The target was a type II toxin-antitoxin system RelE/ParE family toxin from Serratia.

Target sequence: MGFIANDNPLAARKMKLLIMEAVIPAARHPRLFRRGRVDGTHEIPLHPNYLLVYQVLETHIRVLRVLHACRQYP

Starting nanobody, numbered sequentially like the target: QVQLQESGGGSVQPGGSLTLSCAASGYPFSDLTMGWFRQAPGKENEGVAAIFALSGLTTYADSVKGRFTISRDNAKDTVYLRMNSLKPEDTAIYYCASLVTDYERGIGYDYWGQGTQVTVSS

In silico complex, binder last:
């Protein structure tokens, strides 16, 4: 995911670190974070305005998307 | 090598409050993502709350949201769990945990305290 890197490489690096900060504990403790709207998904705050949505699978997690925190999603 | 020591556990009546503390040492505290986990008798360990080192954001299990608050004091190398409106279902051993993240390799190393008992009964 490099959307931010095209316009602001420093902001993209910060977002990557925030994503990794969230993903690593999620992978170790998949059900710690609140359930998402879609069954089988969870949400992690990355920033006041952004959420990470991931899915819990048998042996790992799968990151689905990063959303703006105010947006609705299915 | 992170060392963690919980304190503040005890017995309270339903509706009561407790605050747990966890003192950390052996690693720069401001770099640690901190969490609280609990294990009730006969149940699996579950996450309760976490506070992220880099973002400073918090997250909670659905079962405790609105009742529990995690916070940290980087000057005292301590993380707290303030527990209000306690229920018998909150009875468990509560563990402080920390995460050291190797961002280059994309892996984490968990460190755990010894646990502190919280009992909610009349």
């Amino acid at each position: 995911m490099g959307f931010i890197a095209n316009d602001n490489p420093l902001a993209a690096r910060k977002m990557k670190l925030l994503i990794m900060e969230a993903v690593i504990p999620a992978a170790r403790h998949p059900r710690l974070f609140r359930r998402g709207r879609v069954d089988g998904t969870h949400e992690i705050p990355l920033h006041p305005n952004y959420l990470l949505v991931y899915q819990v699978l048998e042996t790992h997690i799968r990151v689905l998307r990063v959303l703006h925190a105010c947006r609705q999603y299915p | 090598q992170v060392q963690l020591q919980e304190s503040g556990g005890g017995s309270v009546q339903p509706g009561g409050s407790l605050t747990l503390s966890c003192a950390a040492s052996g690693y720069p505290f401001s770099d640690l993502t901190m969490g609280w986990f609990r294990q009730a008798p006969g149940k699996e360990n579950e996450g309760v709350a976490a506070i992220f080192a880099l973002s400073g954001l918090t997250t909670y299990a659905d079962s405790v949201k609105g009742r529990f608050t995690i916070s940290r004091d980087n000057a005292k190398d301590t993380v707290y769990l303030r527990m209000n409106s306690l229920k018998p279902e909150d009875t468990a051993i509560y563990y402080c945990a920390s995460l050291v993240t190797d961002y280059e390799r994309g892996i984490g190393y968990d460190y755990w305290g010894q646990g502190t008992q919280v009992t909610v009964s009349s």

All structures and outcomes here came from computed predictions, with no affinity measured.

The first variant, L54P in the nanobody's CDR2, was predicted to bind far worse. L54 had rested against target L17, L18 and E21 and hydrogen-bonded to E21 through its backbone. Proline lacks an amide hydrogen and restricts the backbone, which probably disrupted this arrangement. The variant could not be placed reliably, and the starting design remained the current lead.

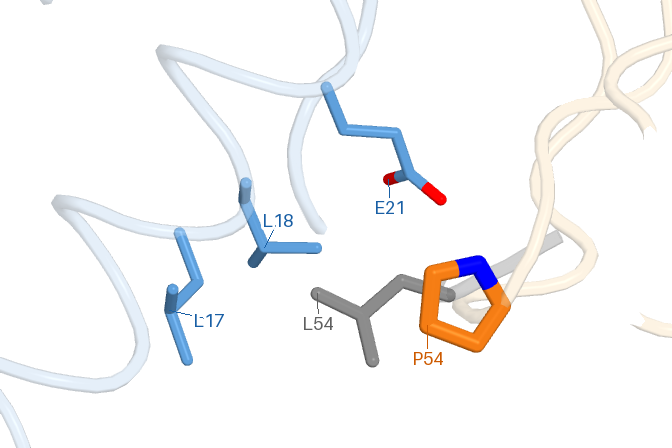
L54P beside target L17, L18 and E21, with the old side chain gray, the new one orange and target residues blue. Here and below, any dashes link polar atoms that lie close in one sampled model; a bond that most other predictions lack is treated as absent in the text.

D110T in CDR3 was predicted to be neutral and was not kept. The aspartate had formed a salt bridge with target R28 and a hydrogen bond with H29. Threonine gave up R28 but kept the bond to H29 and settled against it, while binder T33 gained a hydrogen bond to target E21. The salt bridge therefore looked replaceable.

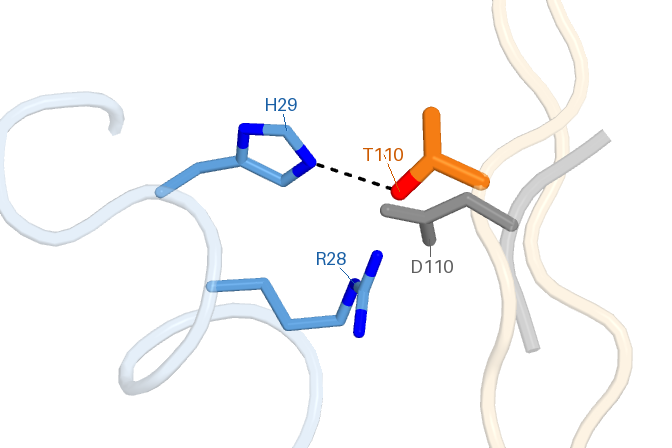
D110T with target R28 and H29.

A50T in CDR2 ranked far higher and became the current lead. Alanine had only grazed target L32, whereas threonine reached target F33. Binder F37 also gained contact with L32, and D110 packed against H29. The slightly larger side chain probably filled spare room beside this hydrophobic part of the target loop.

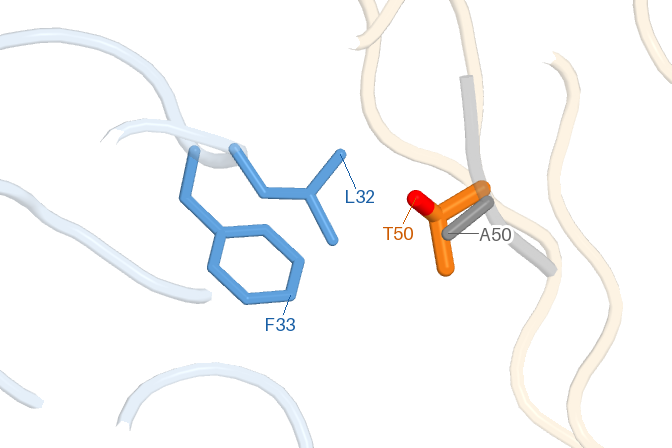
A50T with target L32 and F33.

L99Y in CDR3 was a poorer predicted binder and was set aside. Leucine had covered target I24 and P25, but tyrosine lay against P25 and H29. Binder Y103 lost its packing on target E21, G108 its backbone hydrogen bond to R28, and D110 its packing on H29. In this background, the ring seemed to unsettle the rest of CDR3.

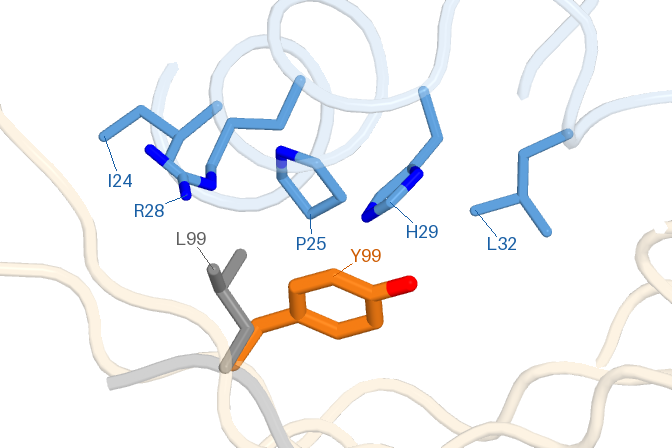
L99Y with target I24, P25, R28, H29 and L32.

G106P, also in CDR3, was predicted to be strongly deleterious. Glycine had only brushed target M20 and I24, and proline made no lasting contact. Binder F37 and D110 lost their packing on L32 and H29, respectively. With so little direct contact at stake, the likelier cause was a loop shape that proline could not adopt.

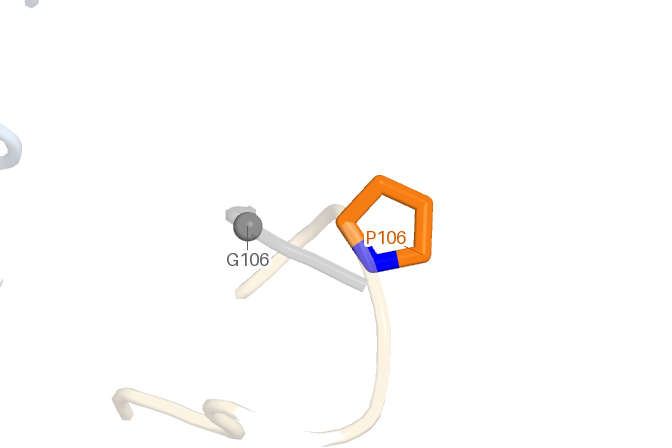
G106P, with the old binder laid onto the new pose.

With Y103D, the design ranked far lower. This CDR3 tyrosine had lain across M20 and E21 on the target helix, and aspartate held on to neither. Losing a broad aromatic surface probably mattered, and a negative charge would also be poorly suited to the neighbourhood of E21.

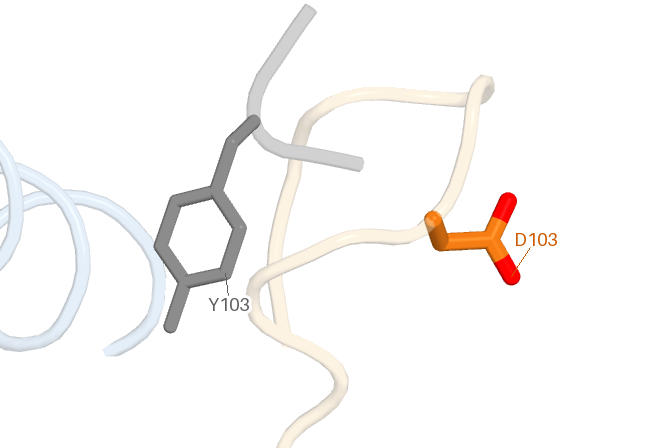
Y103D, with the old binder laid onto the new pose.

L99R was predicted to bind much worse. Leucine had offered a nonpolar surface to target I24 and P25, a patch with little to satisfy arginine's charge. That mismatch was a plausible cause, though the variant's position on the target was too uncertain to read new contacts.

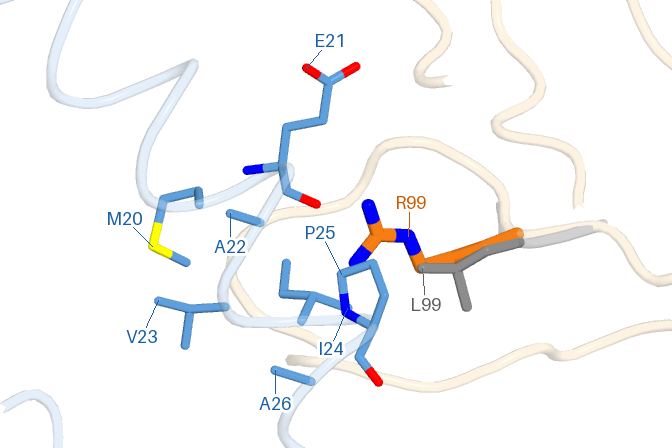
L99R laid onto the earlier design's pose, with target residues M20 through A26.

The paired swap Y103K/G106N ranked lower and was dropped. Neither new residue engaged the target consistently, so the tyrosine's contacts with M20 and E21 went unreplaced, and binder L99 slipped off I24. The two effects could not be separated, but the outcome was consistent with position 103 needing packing surface more than a charge opposite to E21.

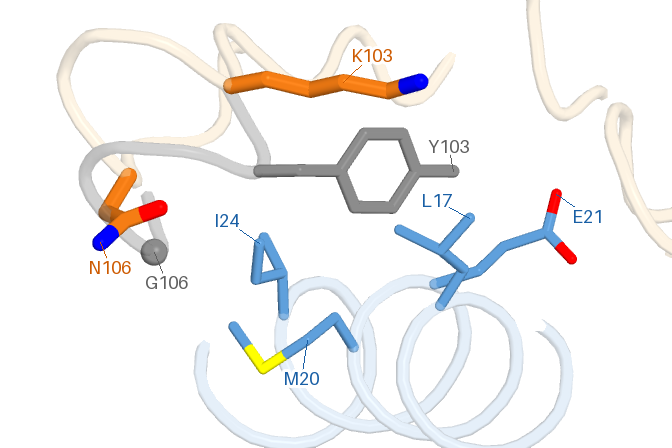
Y103K/G106N with target L17, M20, E21 and I24.

T50A/L57V in CDR2 was a far poorer predicted binder. Restoring alanine removed the contact with target F33. At position 57, leucine had spanned target P45, L46 and H47, and the shorter valine missed L46. Binder F52 picked up A22. Given the earlier gain from A50T alone, its reversal probably explained much of the drop, although valine may have contributed.

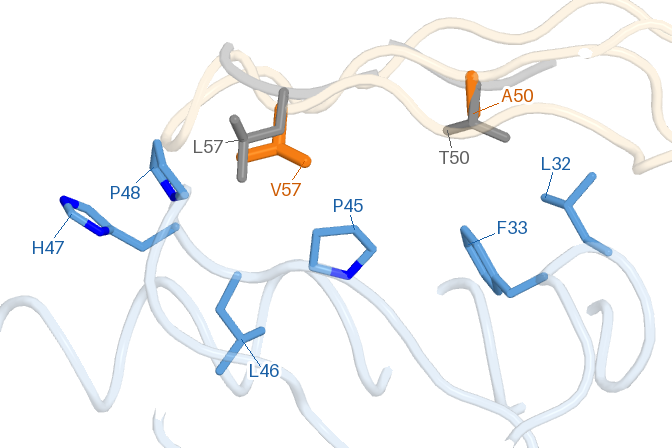
T50A/L57V with target L32, F33, P45, L46, H47 and P48.

G108A in CDR3 was predicted to be deleterious. The glycine backbone had hydrogen-bonded to target R28, whereas alanine merely skimmed I24 and R28. Binder L99 also lost I24, and D110 lost its hold on H29. Even a methyl group seemed enough to disturb the loop's close approach.

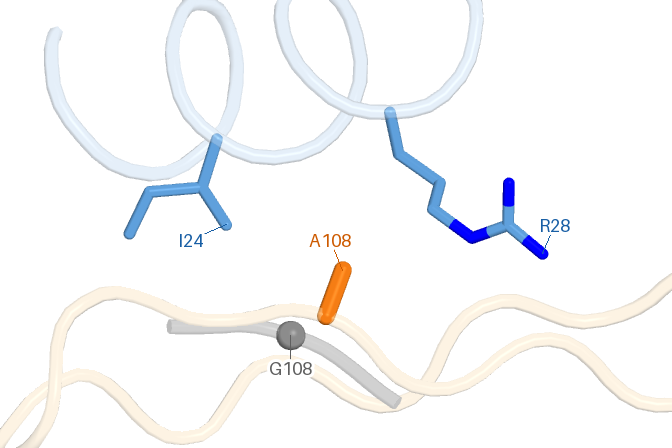
G108A with target I24 and R28.

T58I in CDR2 was predicted to bind worse. Threonine had been in only marginal contact with target P45, and isoleucine found no stable partner. Over in CDR3, L99 and T101 both lost target I24. The local contacts did not explain this distant effect.

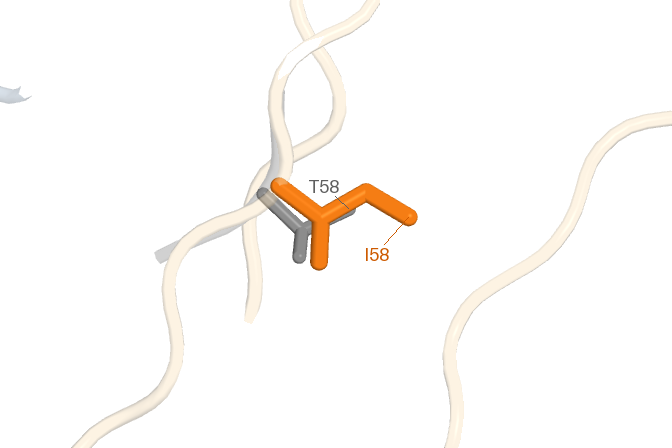
The T58I swap in close-up.

L57V/L99F ranked about level with the current lead and was not adopted. Valine again missed target L46, and phenylalanine traded I24 for H29 while keeping P25. Binder F52 gained A22, but T101 lost I24 and D110 stopped packing on R28. Both swaps may have been tolerable with T50 present, or one may have offset the other.

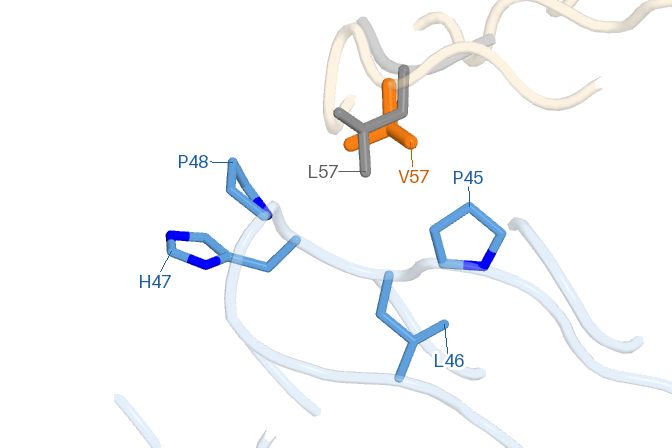
L57V with target P45, L46, H47 and P48.

T58V/D110E was predicted to be beneficial and became the current lead. Valine lost the threonine's faint contact with target P45. Glutamate kept the hydrogen bond and packing with H29 but showed no salt bridge to R28 in this model, and binder T101 lost I24. These contacts did not account for the gain, and neither swap could be credited alone.

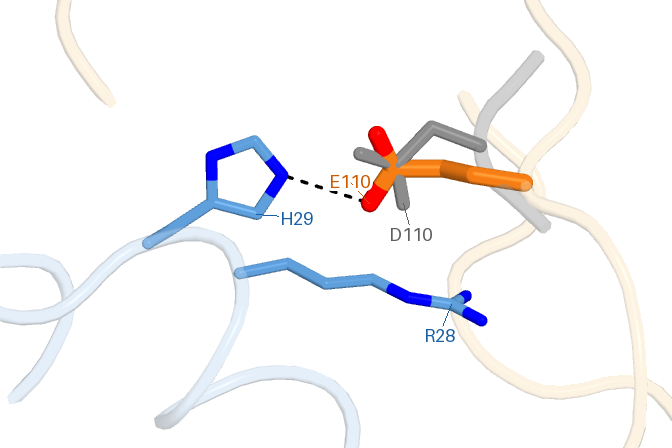
D110E with target R28 and H29.

L99Y, now made alongside V58 and E110, was predicted to bind better and took over as the current lead. In this background, leucine had touched target P25 and hydrogen-bonded to R28 through its backbone. Tyrosine covered both I24 and P25, without the shift toward H29 seen earlier. Binder T101 gained M20 and I24, and F52 gained A22, although E110 no longer packed on H29. The same swap had ranked lower before, which suggested that V58, E110 or both had changed how the ring was accommodated.

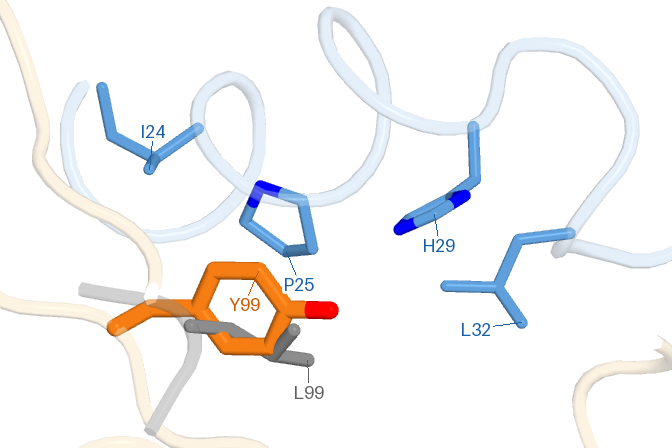
L99Y with target I24, P25, H29 and L32.

S55H in CDR2 ranked far lower. Serine had hydrogen-bonded to target E21 through the binder's backbone. Histidine instead leaned on L18 and L46 and hydrogen-bonded to the backbone of P45. These new contacts apparently could not make up for loosening the loop's grip on E21.

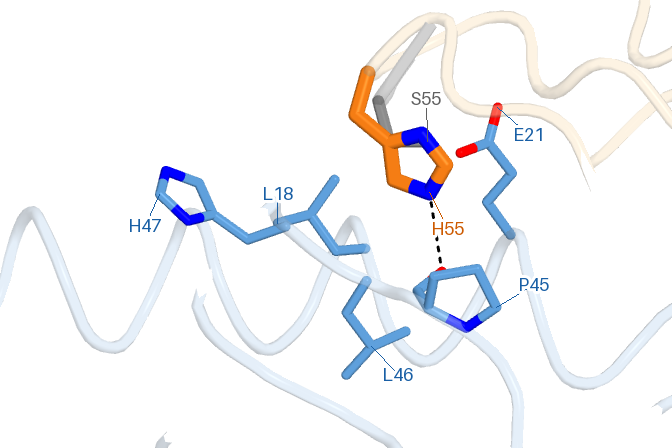
S55H with target L18, E21, P45, L46 and H47.

Y99L/G108W was predicted to bind far worse. Leucine still covered target I24 and P25. Tryptophan reached I24, but the glycine's backbone bond to R28 disappeared, and binder T101 lost M20. Both swaps probably cost something, since one reversed a gain and the other put bulk where even alanine had ranked lower.

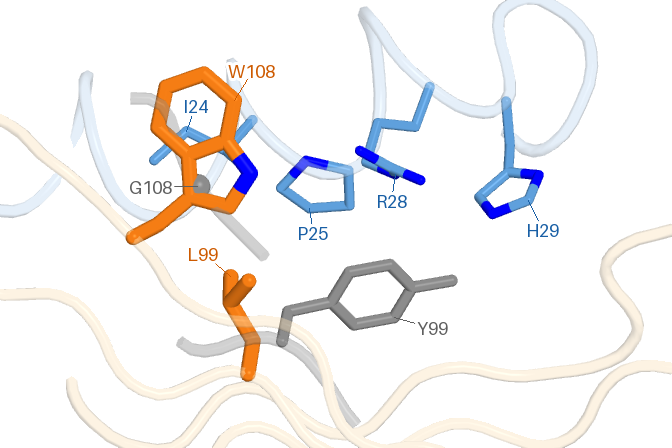
Y99L/G108W with target I24, P25, R28 and H29.

The best design overall carried A50T/T58V/L99Y/D110E and ranked far higher than the start, with a confidently predicted interface.

Final sequence: QVQLQESGGGSVQPGGSLTLSCAASGYPFSDLTMGWFRQAPGKENEGVATIFALSGLVTYADSVKGRFTISRDNAKDTVYLRMNSLKPEDTAIYYCASYVTDYERGIGYEYWGQGTQVTVSS

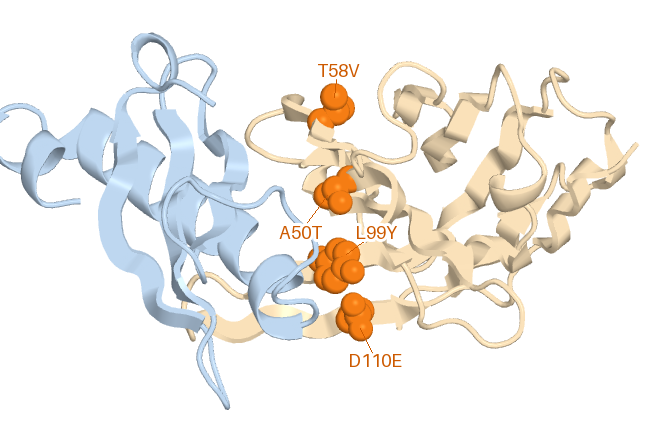
The whole final complex, with the target pale blue, the binder pale orange and side chains that differ from the start as orange spheres.

Overall, the predictions favored a binder that held target E21 with hydrogen bonds and covered the nonpolar surface around it. Those bonds came from binder T33 and the backbone of A53, L54 and S55. Binder L54 and Y103 covered the helix around L17, L18 and M20, while F52, L57 and T59 spread over target F33 and the I44 to H47 stretch. Threonine was strongly preferred to alanine at binder position 50, although its contact with F33 was not evident in the final model.

Target I24 and P25 favored an uncharged, largely hydrophobic residue at binder position 99, with tyrosine preferred once V58 and E110 were present. Target R28 favored the close backbone approach of G108. Binder E110 bonded to H29 and, in the final model, formed a salt bridge with R28, though the neutral threonine swap suggested that this charge was optional. Framework F37 and W112 also packed on H29.

The predictions argued against proline at binder positions 54 and 106, charged residues at 99 and 103, histidine at 55, isoleucine at 58 and added bulk at 108.